# Side-chain swaps in a minibinder against a MafI family immunity protein

The binder covers a largely helical patch on a MafI family immunity protein from Enterobacteriaceae, where acidic side chains surround a few aromatic and aliphatic ones. All structures here are models, and every statement about binding rests on computation rather than experiment.

Target sequence: MDIKYKEIEAKLFELIDMLKTCFTQTELDEVIEFIKYNEYGLALDTVIDIIIEEDKKINNDILNMMIKLSNIMNLDSESLNKKMIAYIL

Starting binder, 89 residues: MSEEKEREIRRELKERRRELQAKLREIDENGSVEERVREIRKAYRQIVLSLMRYLFRKYGRDEELTRIIRSGLEDIREVVKERIEEIER

Predicted structure:
Amino acid sequence: MDIKYKEIEAKLFELIDMLKTCFTQTELDEVIEFIKYNEYGLALDTVIDIIIEEDKKINNDILNMMIKLSNIMNLDSESLNKKMIAYIL
Amino acid sequence: MSEEKEREIRRELKERRRELQAKLREIDENGSVEERVREIRKAYRQIVLSLMRYLFRKYGRDEELTRIIRSGLEDIREVVKERIEEIER
């Protein structure tokens, strides 16, 4: 197993633990299902979309973890940050 | 593994590619660029989830099946990428 994928997976589960304060278990299960399928980018996309669609409010620790994940996966972290500003406590 | 299993996987990939393209045609062209891109990504995630659930329920989960499905999804990811590039142009 690629070490980078192990790191991404570990950080995604860390993010899931942090999100337990504002996501329902059904929402978390959908994210976990993508992790199970090794679709780590889709797992993060699901978190982003749930925050936006359900108007979730997140703290800076959650945002920082999402940005770390986005960077590790070579995704657009600046776009992520811009999208999430309206949802920070 | 078996030729019949591989033929079914390819059949399901073709079906899901067609379903994705139908979903993309349904996206409201009057939405903002950001809204339309989000809907495209959501449609793709729904397709991936539907495909993975169906095939893993039928054949059981293993790493080789996962790799075959993810490899077959590359063509579908290109459809998504090209559509997003058109919208963001």
């Amino acid at each position: 197993m690629d070490i980078k994928y192990k790191e991404i997976e570990a950080k995604l589960f860390e993010l899931i633990d942090m999100l337990k304060t504002c996501f329902t278990q059904t929402e978390l299960d959908e994210v976990i299902e993508f992790i199970k399928y090794n679709e780590y980018g889709l797992a993060l996309d699901t978190v982003i979309d749930i925050i936006i669609e359900e108007d979730k409010k997140i703290n800076n620790d959650i945002l920082n973890m999402m940005i770390k994940l986005s960077n590790i996966m070579n995704l657009d972290s600046e776009s992520l940050n811009k999208k999430m500003i309206a949802y920070i406590l | 593994m078996s030729e019949e299993k591989e033929r079914e996987i390819r059949r399901e990939l073709k079906e899901r590619r067609r379903e994705l393209q139908a979903k993309l045609r349904e996206i409201d062209e009057n939405g903002s660029v950001e809204e339309r891109v989000r809907e495209i990504r959501k449609a793709y995630r729904q397709i991936v989830l539907s495909l993975m659930r169906y095939l893993f329920r039928k054949y059981g989960r293993d790493e080789e099946l996962t790799r075959i499905i993810r490899s077959g999804l590359e063509d579908i990811r290109e459809v998504v990428k090209e559509r997003i590039e058109e919208i963001e142009r």

The binder presents mainly its helix 2 to target residues E33 through E53, while its helix 3 and the preceding loop lie near the target's N38–E39 loop. Swaps always refer to the binder, and each variant is compared with the baseline, the best design up to that point.

## The target loop and the middle of helix 2

Consider R70H, in helix 3. Relative to the starting design, predicted affinity is raised. The arginine forms a salt bridge with target E39, whereas histidine hydrogen-bonds to E39 and the Y37 backbone and packs against N38 and E39. Binder T66 also reaches target N38. A compact polar ring may fit this loop better than a long cation, and H70 joins the baseline.

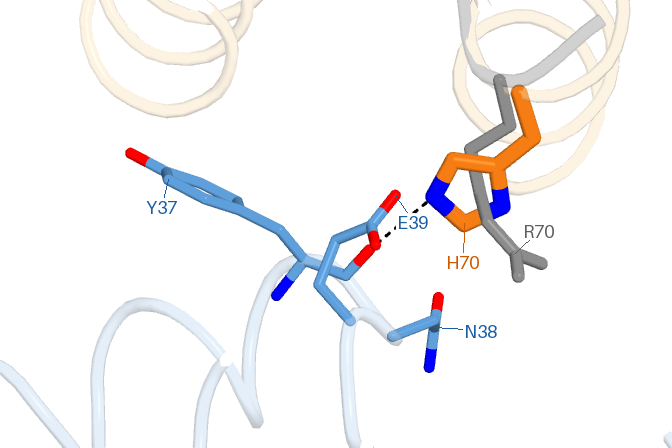
R70H beside target Y37, N38 and E39, with the old side chain gray, the new one orange and target residues blue. Only one of the repeated predictions is pictured each time, with dashes for its possible hydrogen bonds; the discussion ignores those that don't recur across predictions.

For the Q46A variant, we'd expect binding on par with the baseline. Neither side chain at this helix 2 position makes lasting contact with the target, and Q46 stays.

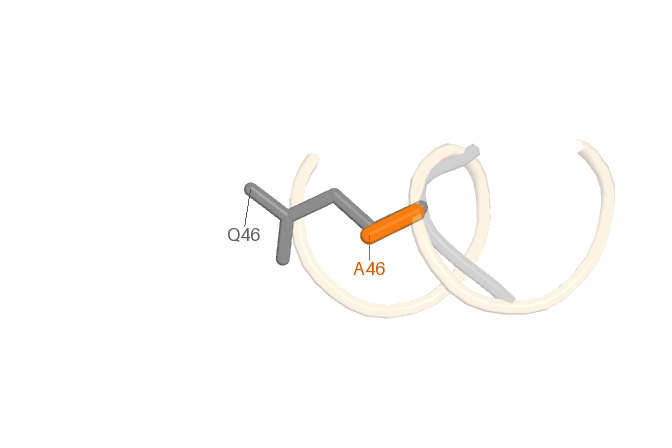
Q46A, with no target residue close enough to draw.

All told, the M52L variant is predicted to bind more strongly. Methionine in helix 2 rests against target Y37 and E39, and leucine adds F34. Binder R41 gains a salt bridge to target D49, while binder K42 loses one to target E53. The branched side chain may sit well among the aromatic rings, although several contacts shift together. L52 is carried forward.

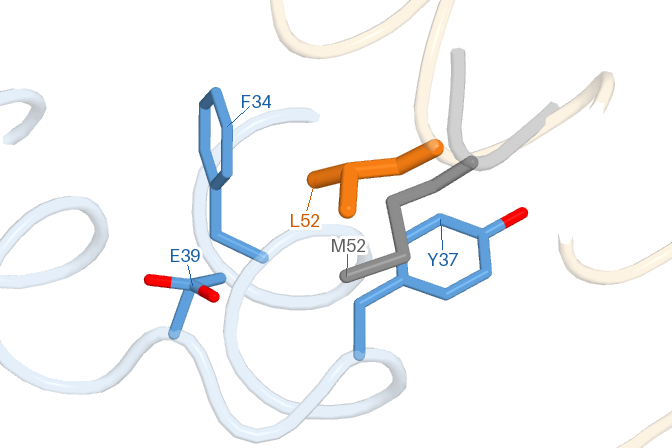
M52L with target F34, Y37 and E39.

Predicted binding strength for K42I, also in helix 2, is lower than for the baseline. Lysine lies against target E53, which isoleucine only grazes. Even without a steady salt bridge, a long positive side chain probably suits this acidic edge better.

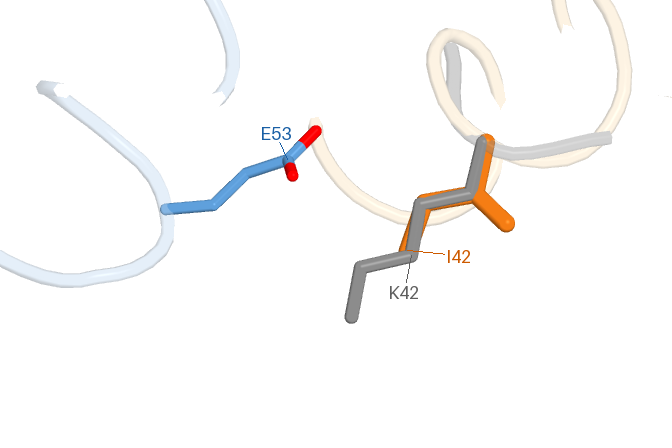
K42I with target E53.

Against the baseline, T66Y likely ties on predicted binding. Tyrosine in helix 3 keeps threonine's contact with target N38 and adds a hydrogen bond to its backbone. The extra bond brings no evident benefit, so T66 remains.

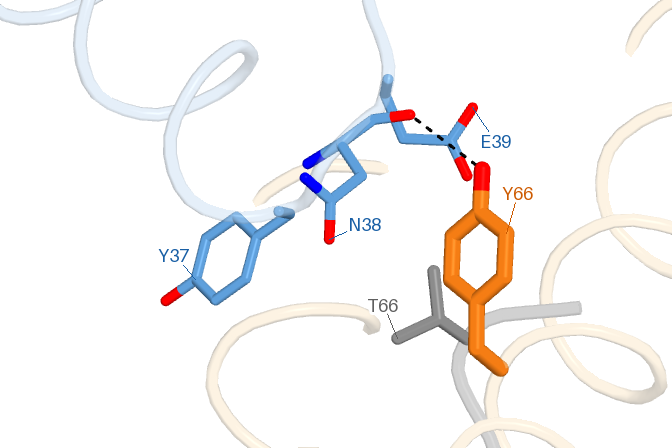
T66Y with target Y37, N38 and E39.

## The acidic rim and the E39 contact

Consider R45Y, in helix 2. Modelled affinity is sharply lowered. Arginine forms salt bridges with target E30, D49 and E53 and packs against T46 and D49. Tyrosine touches target F34 and L42 and hydrogen-bonds to D49, but a neutral ring apparently cannot replace a positive charge among these carboxylates.

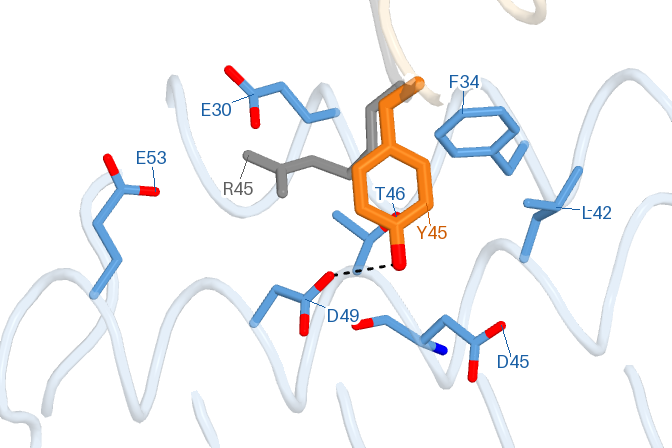
R45Y with target E30, F34, L42, D45, T46, D49 and E53.

For L73Y, in helix 3, we'd expect much weaker binding than the baseline's. Both side chains rest on target E39, and tyrosine adds a hydrogen bond to it, but binder R61 loses its bond to target N38. The large ring may disturb the fit around the target loop.

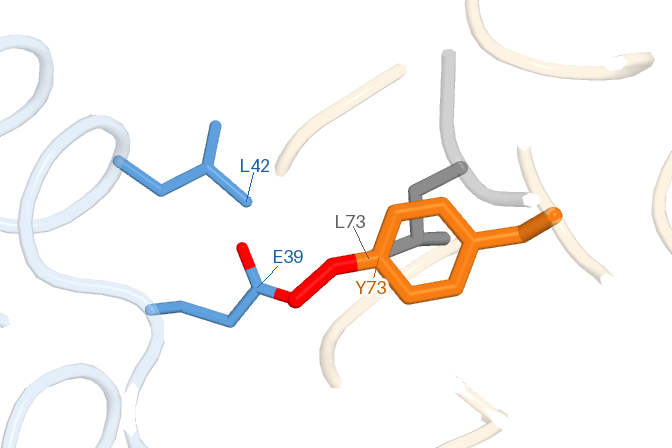
L73Y with target E39 and L42.

The R53L variant is computed to bind far more weakly. This helix 2 arginine pairs with target E33 and lies against Y37, while leucine hardly reaches either. Binder L49 also loses contact with target E33. The position seems to need arginine's length and charge.

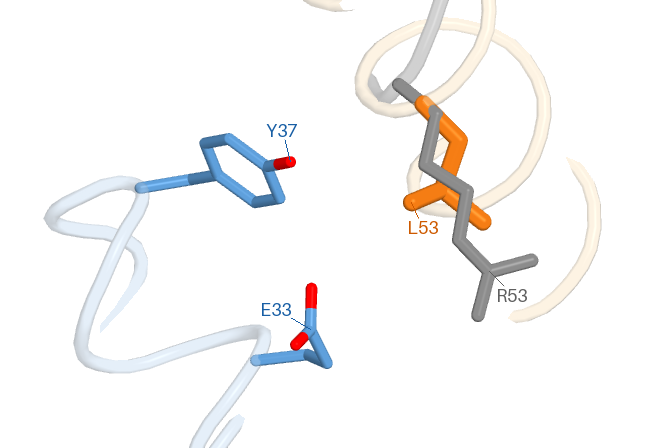
R53L with target E33 and Y37.

Predicted binding strength for R38H+R61W+H70N is far below the baseline's. In helix 2, H38 extends the arginine's packing on target E53 to D49 and I52. However, W61 in the binder loop gives up hydrogen bonds to target N38 and the K36 backbone, and N70 gives up the bond to target E39. These losses are a plausible cause, but no single swap can be blamed.

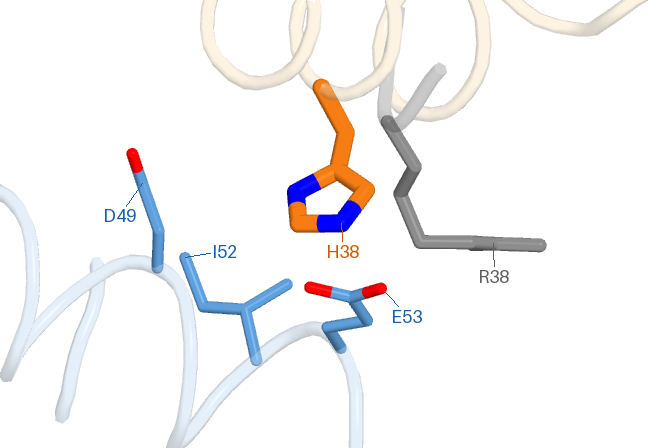
R38H with target D49, I52 and E53.

Against the baseline, H70K is predicted to lose by a wide margin. Lysine trades histidine's hydrogen bond to target E39 for a salt bridge and also bonds to the N38 backbone. Yet binder L52 comes away from target F34, and binder L73 from target E39. As with arginine, a long cation here seems to serve the wider interface less well than histidine.

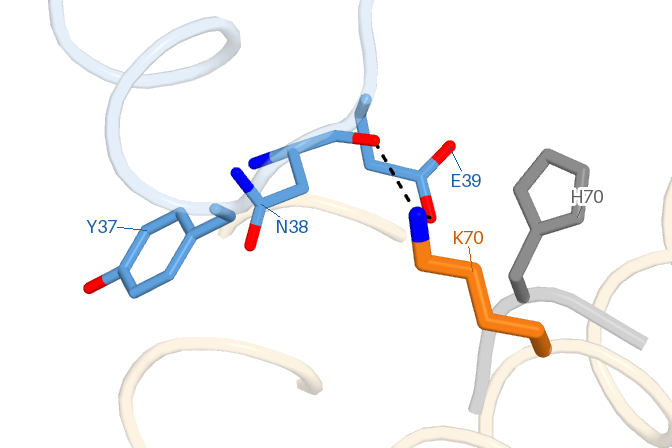
H70K with target Y37, N38 and E39.

## The D49 side and the aromatic patch

Consider R41Q, in helix 2. Predicted affinity drops steeply. Arginine packs against target D49 and forms a salt bridge with it, whereas glutamine finds no stable partner. Binder R45 also loses its bridges to target E30 and E53, so removing this charge may unsettle the neighboring network.

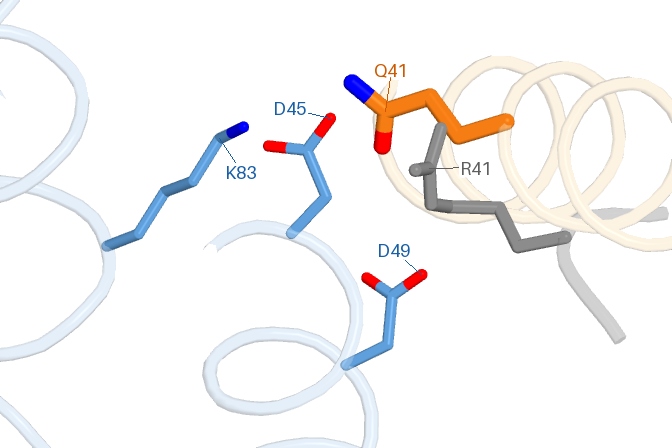
R41Q with target D45, D49 and K83.

For L52F, we'd expect binding to match the baseline's. Phenylalanine keeps only target Y37 of leucine's partners, losing F34 and E39. Binder R41 lets go of target D49, while binder K42 regains its bridge to target E53. These shifts may offset one another, and the tie cautions against crediting leucine's advantage over methionine to F34 alone. L52 stays.

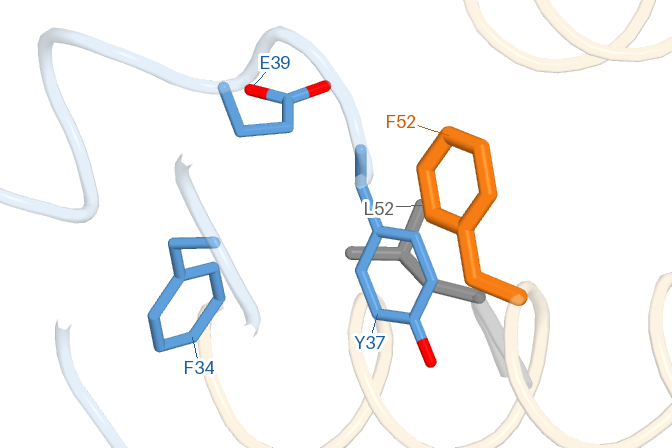
L52F with target F34, Y37 and E39.

All told, L49P is predicted to bind far more weakly. Leucine sits against target E33, F34 and Y37, but the proline variant yields no reliable bound arrangement, so its contacts cannot be read. Proline lacks a backbone amide hydrogen and probably distorts helix 2 in the middle of the binding face.

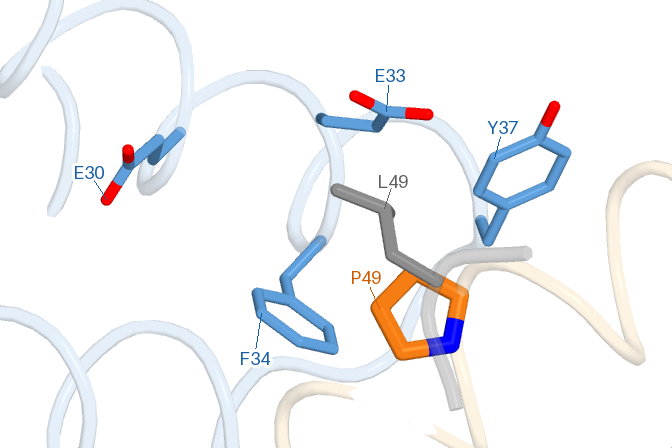
L49P with target E30, E33, F34 and Y37.

Modelled binding strength for R41Y is much lower than for the baseline. Tyrosine only brushes target D49, and a new salt bridge from binder R77 to target D45 does not make up the loss. Together with the glutamine result, this suggests that position 41 needs a positive charge.

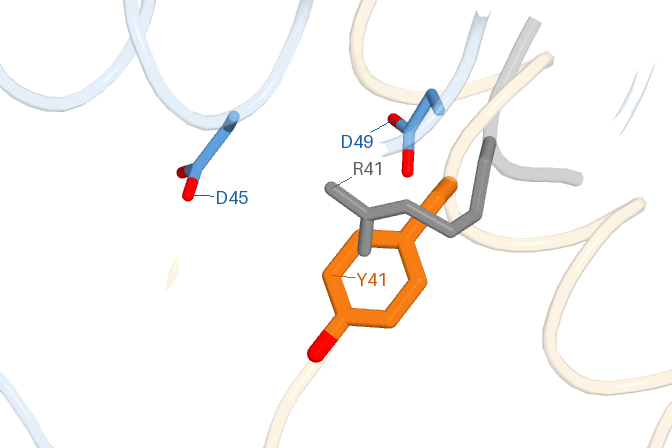
R41Y with target D45 and D49.

## Helix 3 and the charged face of helix 2

Against the baseline, E63P is a predicted tie. Neither residue engages the target steadily, though binder R41 picks up a bridge to target D45. Proline is perhaps tolerated because the position lies near the start of helix 3, where it disrupts less backbone hydrogen bonding. E63 is retained.

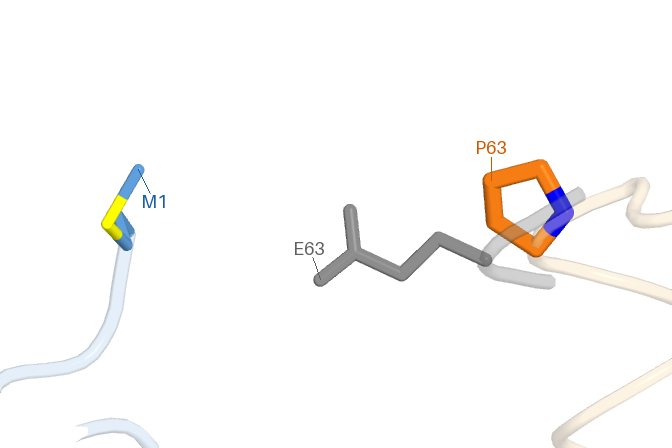
E63P with target M1.

Consider R45A. Computed affinity falls far below the baseline's. Alanine touches only target F34, giving up the bridges to E30, D49 and E53. Binder R38 and K42 now pair with target E53 but do not compensate. Since small and large neutral side chains both fare poorly, charge and reach probably matter more than bulk.

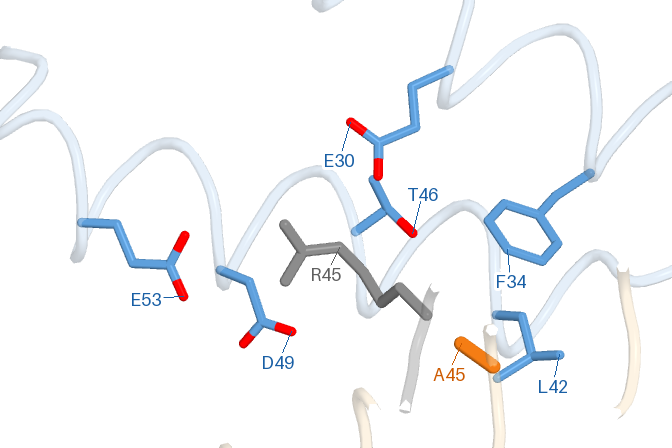
R45A with target E30, F34, L42, T46, D49 and E53.

For R41K+F56Y+L73V, we'd expect stronger binding than the baseline's. K41 preserves the packing and salt bridge with target D49, Y56 in helix 2 keeps the ring contact with target Y37, and V73 touches target L42 as well as E39. Binder R45 gains target F34, binder R61 gains target Y37, and binder L49 shifts from target Y37 to E30. These conservative swaps may let the surfaces settle more closely, but their contributions cannot be separated. All three enter the baseline.

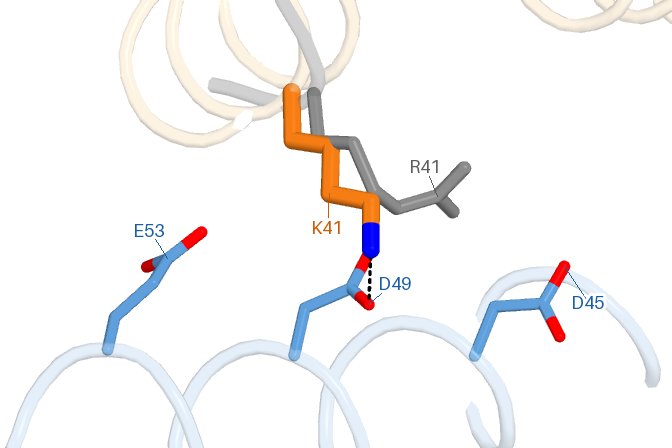
R41K with target D45, D49 and E53.

## The L42 contact and helix 1

The Y44F variant is predicted to bind more strongly. Both rings pack from helix 2 against target L42, so the contacts do not explain the gain. Removing a hydroxyl may suit this nonpolar neighbor. F44 is carried forward.

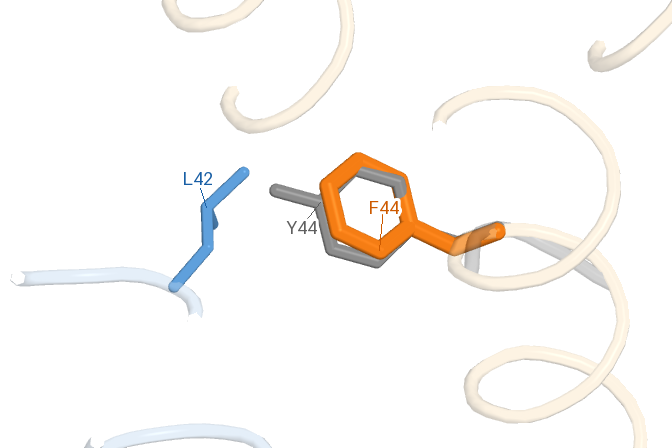
Y44F with target L42.

Predicted binding strength for R10E+L13I+A22K is level with the baseline. All three positions lie in helix 1 and have no persistent target contact before or after the swaps, which are not kept.

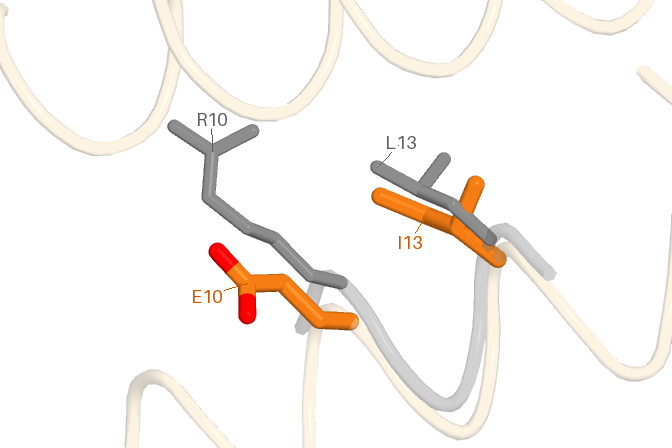
R10E+L13I, with no target residue close enough to draw.

## What the target asks of a binder

The best design carries R41K+Y44F+M52L+F56Y+R70H+L73V. It is predicted to bind far better than the starting design, with a confidently modelled interface.

Final binder: MSEEKEREIRRELKERRRELQAKLREIDENGSVEERVREIKKAFRQIVLSLLRYLYRKYGRDEELTRIIHSGVEDIREVVKERIEEIER

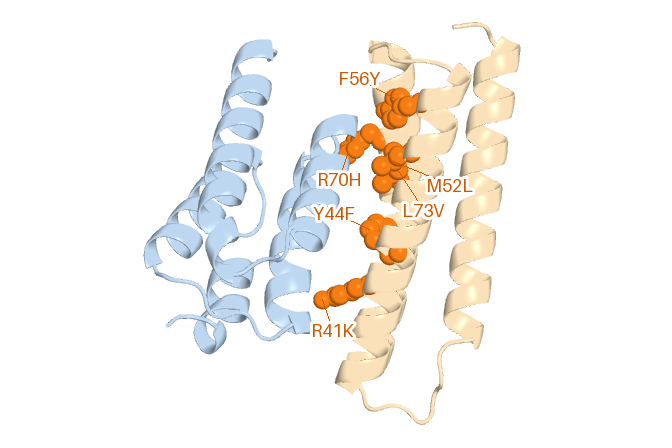
The final complex, with the target pale blue, the binder pale orange and side chains that differ from the start as orange spheres.

The predictions favor long, positive side chains along helix 2. Binder R45 spans target E30, D49 and E53, binder R53 pairs with target E33, and lysine or arginine at binder position 41 meets target D49. Binder K42 contributes beside target E53. Every neutral replacement tried at these four positions weakens predicted binding.

Alongside these charges, the models favor nonpolar packing: binder F44 on target L42, binder L49 on target F34, and leucine or phenylalanine at binder position 52 on target Y37. Binder Y56 also lies on that ring, though its benefit is not isolated.

At the target loop, the predictions prefer histidine at binder position 70 to arginine or lysine, despite the negative charge of target E39. They also favor a modest aliphatic side chain over tyrosine at position 73, and the best design keeps the hydrogen bonds from binder R61 to target K36 and N38. The changes to avoid are stripping charge from the binding face, putting proline in the middle of helix 2 and adding bulk at position 73.